# Nanobody variants against the ribonuclease P protein component

Target, the ribonuclease P protein component from Gammaproteobacteria: MKYTFPRDIRLTNEAQFRLVFRKTKPKIIAETFTIYYCLNAFFKPRLGVIVPKKNVNKSSERNSFKRMVREGFRLKQNKLGKFDIVVLVNKNTKGKSKKELNQCLENQLNKLII

Starting nanobody (VHH): QVQLVESGGGLVQAGGSLRLSCAASGNIRIIVGVGWYRQTPGSQRELVATIIGDNLEDAGNTNYVDSVKGRFTISGDNAKNTVYLQMSSLKPEDTAVYYCNLSTLPSDLNDLDDYWGQGTQVTVSS

The site on the target combines a helical face (Glu14, Phe17, Arg18, Phe21, Arg22), largely nonpolar strand residues (Tyr36, Ile50, Leu88) and a basic loop (Val51 to Lys54). In the starting binder, Ile30 and Val32 of CDR1 and Ile52 and Asp54 of CDR2 cover the helix and target Tyr36, while CDR3 stretches from target Phe17 to the basic loop. Numbering is sequential along each chain and follows no antibody scheme. Every structure, gain and loss described here is computed, not measured.

Variant 1. L105Q+L112M is predicted to bind much more weakly than the starting design, which remains the parent sequence. In the parent's CDR3, Leu105 lies against target Phe17 and Ile50, and Leu112 against target Ile50, Pro52 and Leu88. The variant cannot be placed reliably. A polar glutamine probably suits this greasy patch poorly, though the more flexible methionine may also contribute.

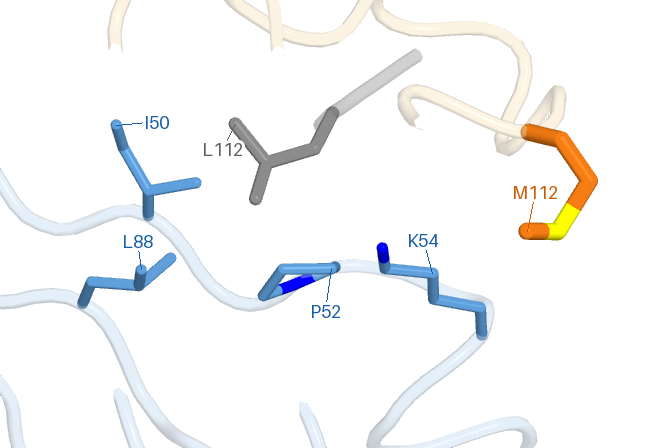
L112M, laid onto the parent's pose, with the old side chain in gray, the new one in orange, and target Ile50, Pro52, Lys54 and Leu88 in blue. Each close-up shows one of several predicted models, with close polar atoms joined by dashes; some don't hold up in repeat predictions, and the text doesn't count them.

Variant 2. R29G+S103N+P106A is predicted to bind much more tightly and becomes the parent sequence. In CDR1, Gly29 gives up the arginine's salt bridge to target Glu14 and only grazes target Arg18. In CDR3, Asn103 hydrogen-bonds to target Lys54 where serine had no lasting contact, and position 106 has no steady partner before or after. Binder Val32 gains a backbone hydrogen bond to target Tyr36, and binder Asp58 a salt bridge to target Lys25. The new bonds and the removal of a positive charge near a basic helix may both help, but no mutation is tested alone.

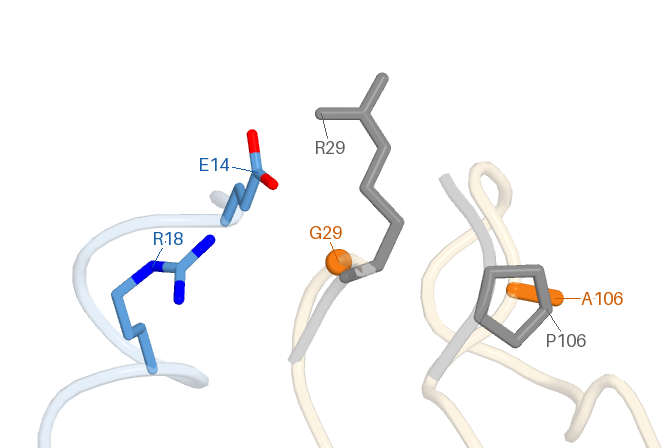
R29G+P106A, with target Glu14 and Arg18.

Variant 3. With I30G+I31L in CDR1, predicted binding is reduced. Binder Ile30 rests on target Glu14, Arg18 and Phe21, whereas glycine offers only a backbone hydrogen bond to Glu14. Position 31 stays marginal. The binder also loses Val32's hydrogen bond to target Tyr36 and Asp54's backbone pairing with target Phe21, suggesting that Ile30 helps seat the surrounding loops.

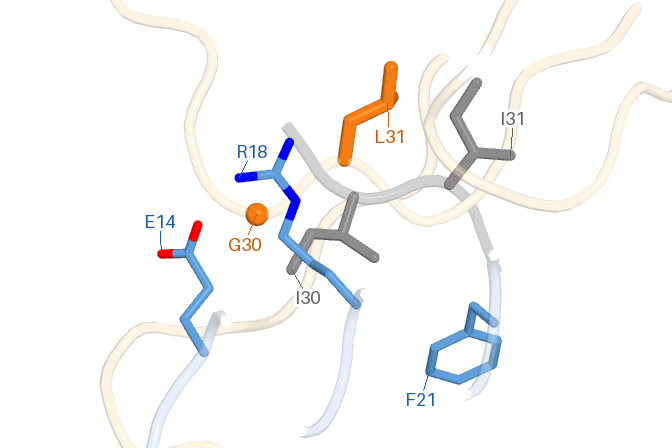
I30G+I31L beside target Glu14, Arg18 and Phe21.

Variant 4. I52L+D54N+D111P is expected to be a far weaker binder. In the parent, Ile52 contacts target Lys27 and Tyr36, Asp54 forms a salt bridge with target Arg18, and Asp111 hydrogen-bonds to the backbone of target Lys53. No dependable pose emerges for the variant. Removing negative charges from a binder facing so basic a surface is a plausible cause, as is proline's constraint on CDR3.

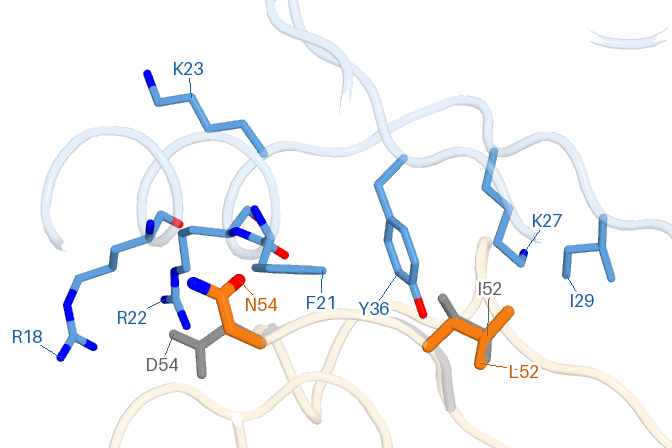
I52L+D54N, laid onto the parent's pose, near target Arg18, Phe21, Arg22, Lys27 and Tyr36.

Variant 5. G33S+I52L outperforms the parent sequence in silico and takes its place. In CDR1, Ser33 brushes target Tyr36, where glycine had no steady contact. In CDR2, Leu52 stays on target Tyr36 and exchanges target Lys27 for Ile29, plausibly a better partner for a nonpolar side chain. Either mutation could supply the gain. The result also suggests that I52L is not the main problem in variant 4.

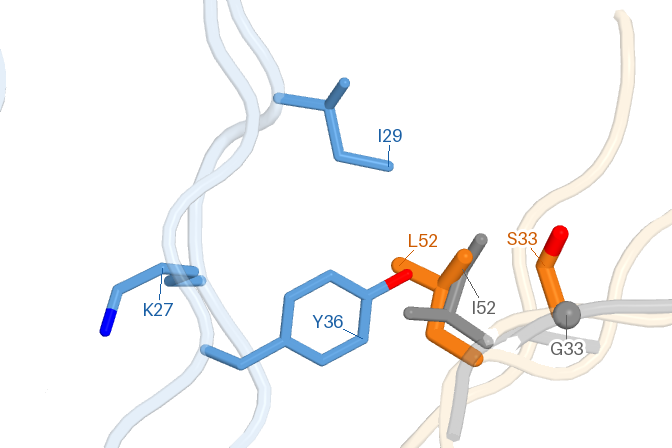
G33S+I52L, with target Lys27, Ile29 and Tyr36.

Variant 6. I30G+L109G is expected to reduce affinity sharply. Binder Ile30 and Leu109 together cover target Asn13, Glu14, Phe17, Arg18 and Phe21, but the glycines only skim Arg18 and Phe17. The binder shifts, and its Asn110 loses a backbone hydrogen bond with target Val51. Stripping nonpolar bulk from the helical face probably leaves too little to hold the pose.

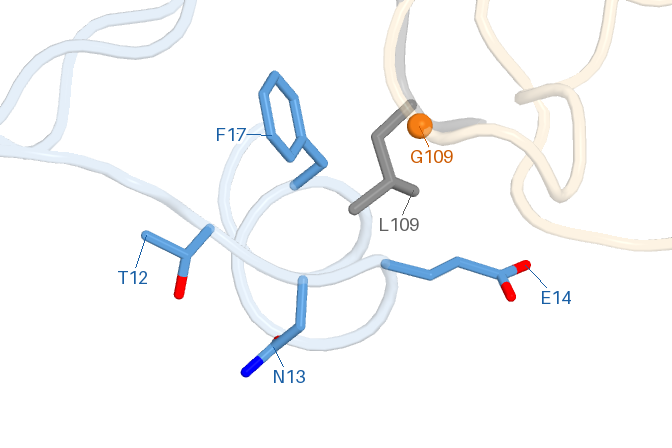
L109G beside target Thr12, Asn13, Glu14 and Phe17.

Variant 7. Predicted binding is greatly reduced for I30F+N103Q+L105V. Binder Phe30 keeps the isoleucine's partners and adds target Phe17, while the shorter Val105 trades that ring for target Phe21. Binder Gln103, a carbon longer than asparagine, loses the hydrogen bond to target Lys54, and binder Asp114 stops packing against that lysine. Broader contact at position 30 evidently does not guarantee a better overall fit.

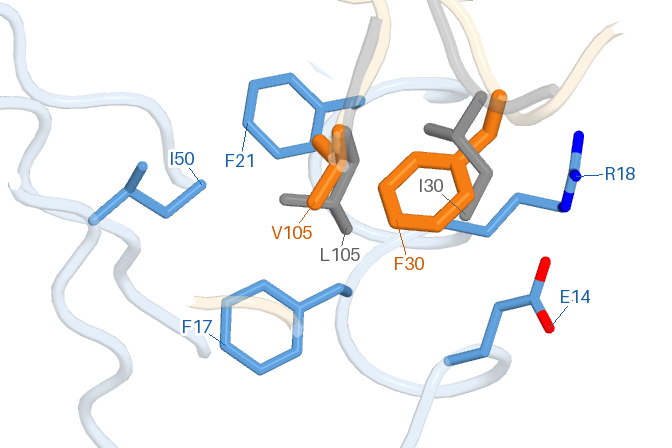
I30F+L105V among target Glu14, Phe17, Arg18, Phe21 and Ile50.

Variant 8. L52I+L109G underperforms in silico by a wide margin. Binder Ile52 turns from target Ile29 back to Lys27. Gly109 makes only glancing contact with target Phe17, Val49 and Ile50, in place of leucine's packing on target Asn13, Glu14 and Phe17. Since Ile30 is intact here, the large loss shared with variant 6 points to the missing Leu109 side chain.

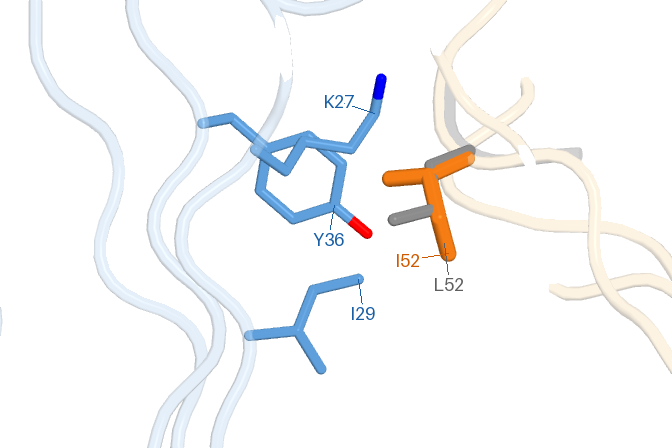
L52I, with target Lys27, Ile29 and Tyr36.

Variant 9. N55Y+L109R+D111H is predicted to bind far more weakly. Binder Asn55 is peripheral, but Leu109 covers target Phe17, and Asp111 lies against target Pro52 and Lys53. The variant's placement is too uncertain to give new contacts. Putting arginine on an aromatic patch while removing an acid probably harms both packing and charge complementarity.

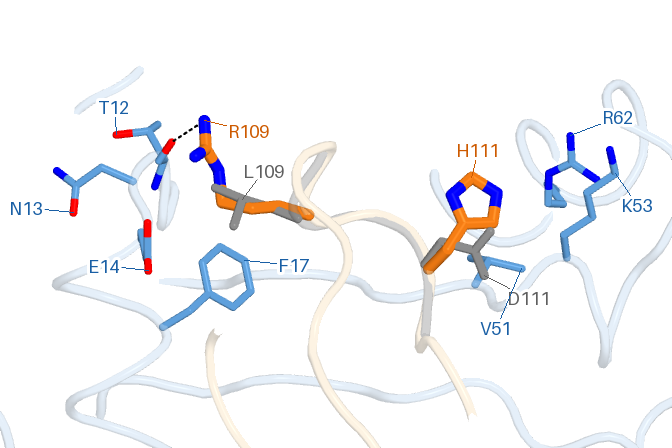
L109R+D111H near target Asn13, Glu14, Phe17, Val51 and Lys53.

Variant 10. S33G+D54E+L105Y is expected to reduce affinity. Binder Gly33 loses the light touch on target Tyr36. Glu54 keeps the salt bridge to target Arg18 and the backbone bond to Phe21, but no longer packs against target Phe21 and Arg22. Binder Tyr105 adds contact with target Phe21 while binder Leu109 comes off target Asn13 and Phe17, so the larger ring may crowd its CDR3 neighbour.

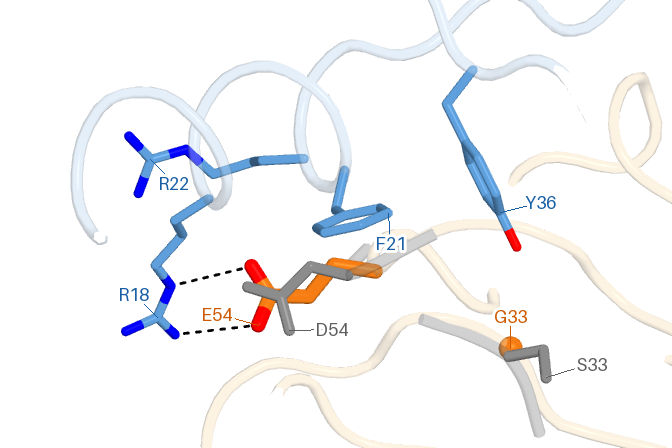
S33G+D54E, with target Arg18, Phe21, Arg22 and Tyr36.

Variant 11. I30G+I31L, now made in the parent carrying Ser33 and Leu52, is expected to be a much weaker binder. Gly30 again has only a backbone hydrogen bond to target Glu14, and Leu31 scarcely reaches target Arg18. This time the pose moves, taking binder Val32 off target Tyr36 and binder Leu52 off target Ile29. This fits an anchoring role for Ile30, although I31L may share the blame.

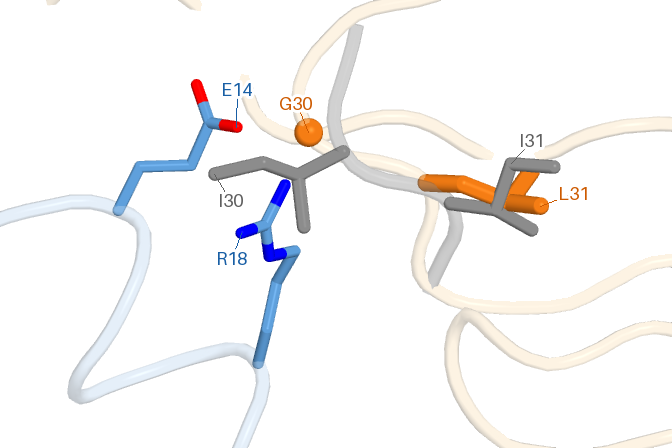
I30G+I31L, with the parent laid onto the variant's pose, beside target Glu14 and Arg18.

Variant 12. N103Y+L109Q+D114E, all in CDR3, underperforms in silico. Tyr103 merely grazes target Lys54, to which asparagine hydrogen-bonds. The polar Gln109 holds target Phe17 but lets go of Asn13 and Glu14. Binder Glu114 preserves both the packing and the salt bridge with target Lys54, making the other two mutations the likelier causes.

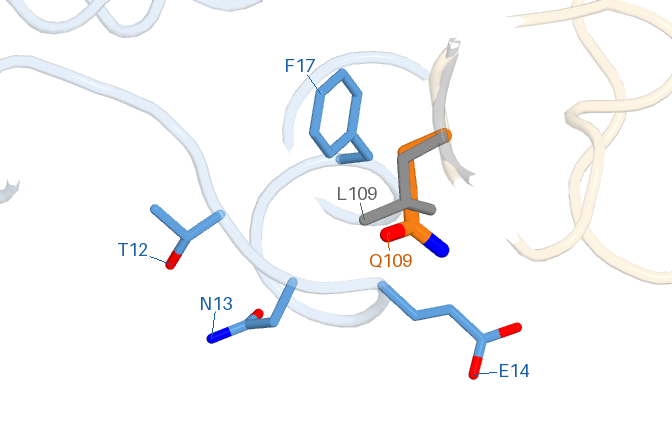
L109Q beside target Thr12, Asn13, Glu14 and Phe17.

Variant 13. For L105I+L109I+D114S, predicted binding is reduced. Binder Ile105 leaves target Phe17 and Ile50 for Phe21, and Ile109 exchanges target Glu14 for Thr12. Ser114 hydrogen-bonds to target Lys54 but cannot form the aspartate's salt bridge. Isoleucine is as nonpolar as leucine but branches closer to the backbone, so shape may matter here alongside the lost charge.

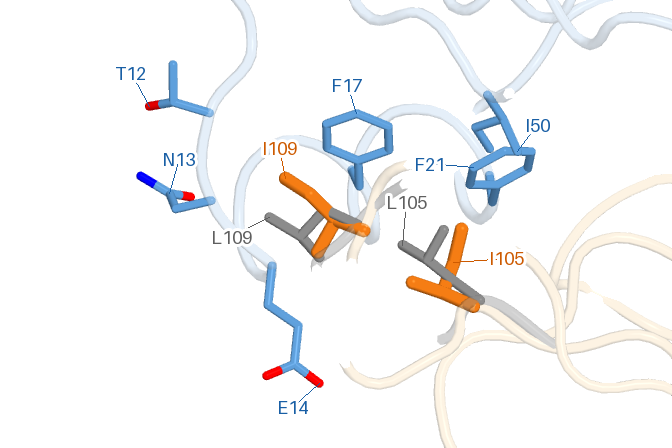
L105I+L109I among target Thr12, Glu14, Phe17, Phe21 and Ile50.

Variant 14. I30Y+D58E+D111P is predicted to bind much more weakly. Binder Asp58 only brushes target Thr24 in this parent, whereas Ile30 sits on the target helix and Asp111 bonds to the backbone of target Lys53. As with variant 4, which shares D111P, there is no trustworthy pose. Proline's side chain cannot make that bond, and tyrosine may be too bulky at position 30.

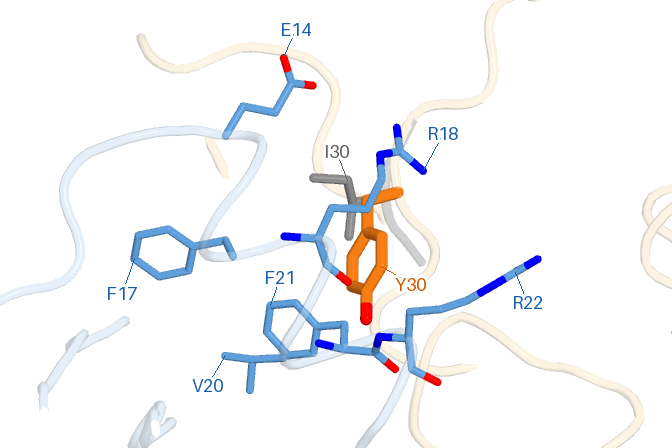
I30Y, laid onto the parent's pose, near target Glu14, Phe17, Arg18 and Phe21.

Variant 15. S33G+L52I+D54E is expected to be a weaker binder. Gly33 gives up serine's faint contact with target Tyr36. Binder Ile52 here retains target Ile29 and Tyr36, and Glu54 retains the aspartate's salt bridge, backbone bond and packing. The contacts do little to explain the loss, though the variant does undo both mutations of variant 5.

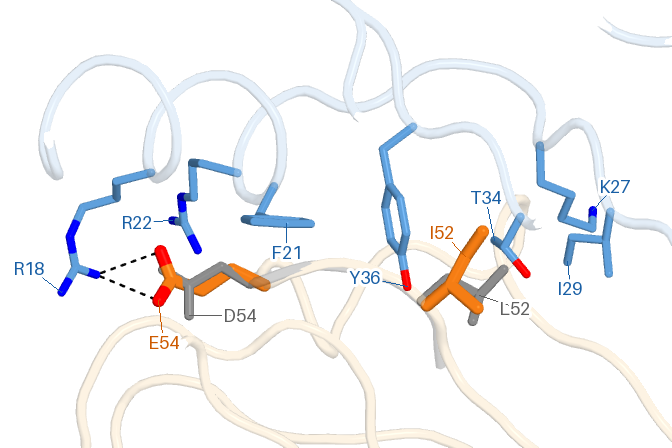
L52I+D54E, with target Arg18, Phe21, Arg22, Ile29 and Tyr36.

Variant 16. G53R+D54Y+D111E is expected to reduce affinity substantially. Binder Arg53 hydrogen-bonds to the backbone of target Thr24, which glycine hardly meets, but the framework's Asn61 loses its own bond there. Tyr54 replaces the salt bridge to target Arg18 with a hydrogen bond. Glu111 still touches target Lys53 but loses the bond to its backbone and the contact with target Pro52. A more positive CDR2 probably suits the basic helix poorly, and glutamate may be too long at position 111.

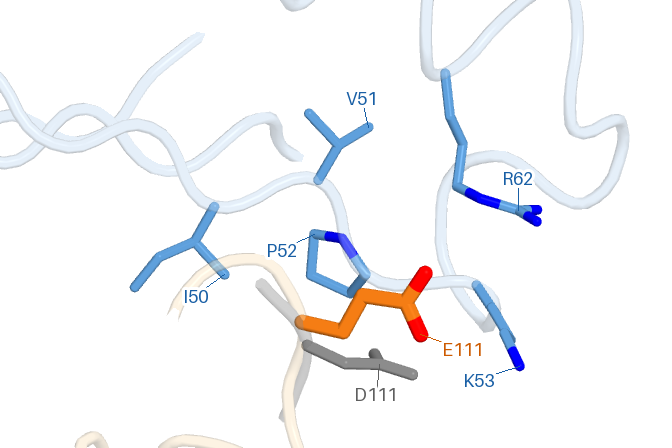
D111E beside target Ile50, Val51, Pro52, Lys53 and Arg62.

Variant 17. G29P+L105F+L109F strongly underperforms in silico. Binder Pro29 loses glycine's slight contact with target Arg18. Phe105 leaves target Phe17 and spreads over Phe21, Tyr36, Ile50 and Leu88, while Phe109 extends to target Arg18 and Phe21. The pose changes, with binder Ile30 losing target Glu14 and Arg18, and binder Val32 losing target Phe21. The rings appear to compete for surface that CDR1 already covers.

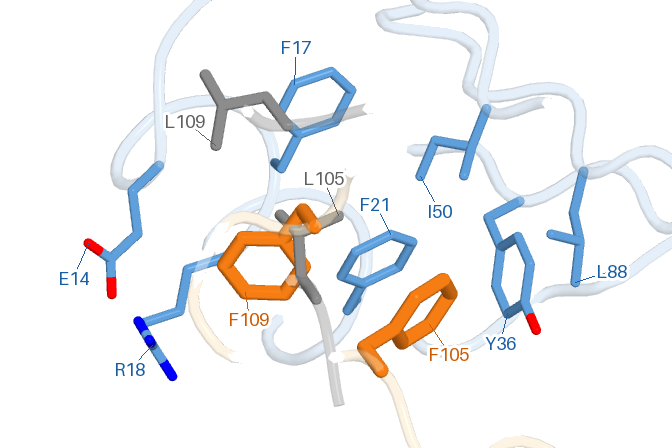
L105F+L109F among target Phe17, Arg18, Phe21, Tyr36, Ile50 and Leu88.

Variant 18. With I30R+N55E+N110Y, predicted binding is greatly reduced. In the parent, Ile30 lies against target Arg18 and Phe21, Asn55 is at the rim, and Asn110 pairs backbone to backbone with target Val51. The variant has no reliable placement. Arginine at position 30 may be repelled by target Arg18, and tyrosine could disturb the backbone pairing.

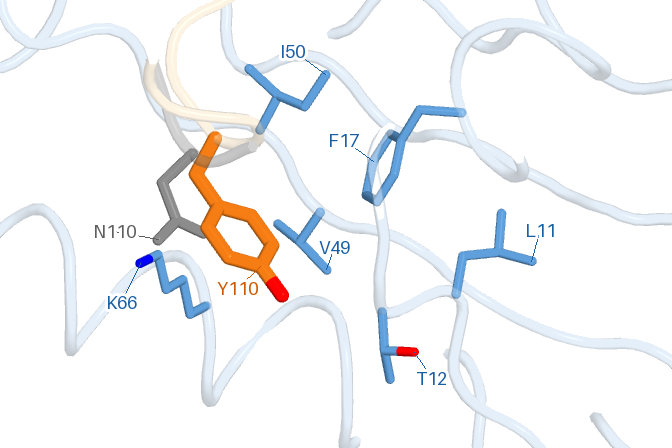
N110Y near target Thr12, Phe17, Val49, Ile50 and Lys66.

Variant 19. L52I+S107P is predicted to bind more weakly. Binder Ile52 keeps target Tyr36 but meets Lys27 instead of Ile29. Position 107 in CDR3 has no lasting target contact with either residue, although proline could alter the loop's shape. The result fits a preference for leucine at position 52 without isolating it.

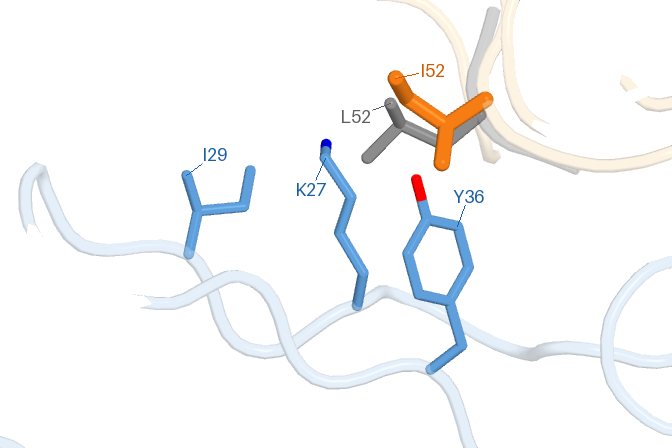
L52I beside target Lys27, Ile29 and Tyr36.

The best design overall is variant 5, which carries R29G+G33S+I52L+S103N+P106A relative to the start. It is predicted to bind much more tightly than the starting nanobody, and its interface is modelled with confidence.

Final sequence: QVQLVESGGGLVQAGGSLRLSCAASGNIGIIVSVGWYRQTPGSQRELVATILGDNLEDAGNTNYVDSVKGRFTISGDNAKNTVYLQMSSLKPEDTAVYYCNLNTLASDLNDLDDYWGQGTQVTVSS

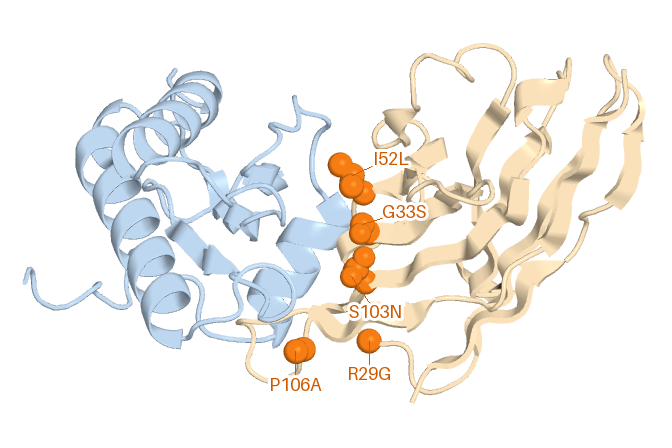
The final complex, with the target in pale blue, the binder in pale orange and side chains that differ from the start as orange spheres.

Against this target, the predictions favor medium-sized aliphatic side chains over the helix and strands. Binder Ile30 and Leu109 cover the helical face around target Phe17 and Phe21, binder Val32 and Leu52 meet target Tyr36, and binder Leu105 and Leu112 cover target Ile50. Around this core they favor short acidic or polar residues: Asp54 for target Arg18, Asp111 for the backbone of target Lys53, and Asn103 and Asp114 for target Lys54. Binder Asn61 and Asn110 add hydrogen bonds to the target backbone, and small residues at positions 29, 33 and 106 accompany the gains.

The predictions disfavor variants with glycine, aromatic rings or arginine at binder positions 30 and 109, replacements for Leu105 or Asp111, or fewer acids facing the target's basic residues. Because the mutations come in groups, each positional preference is an inference. Taken together, they favor side chains that fit their own patch of the target without displacing a neighbour.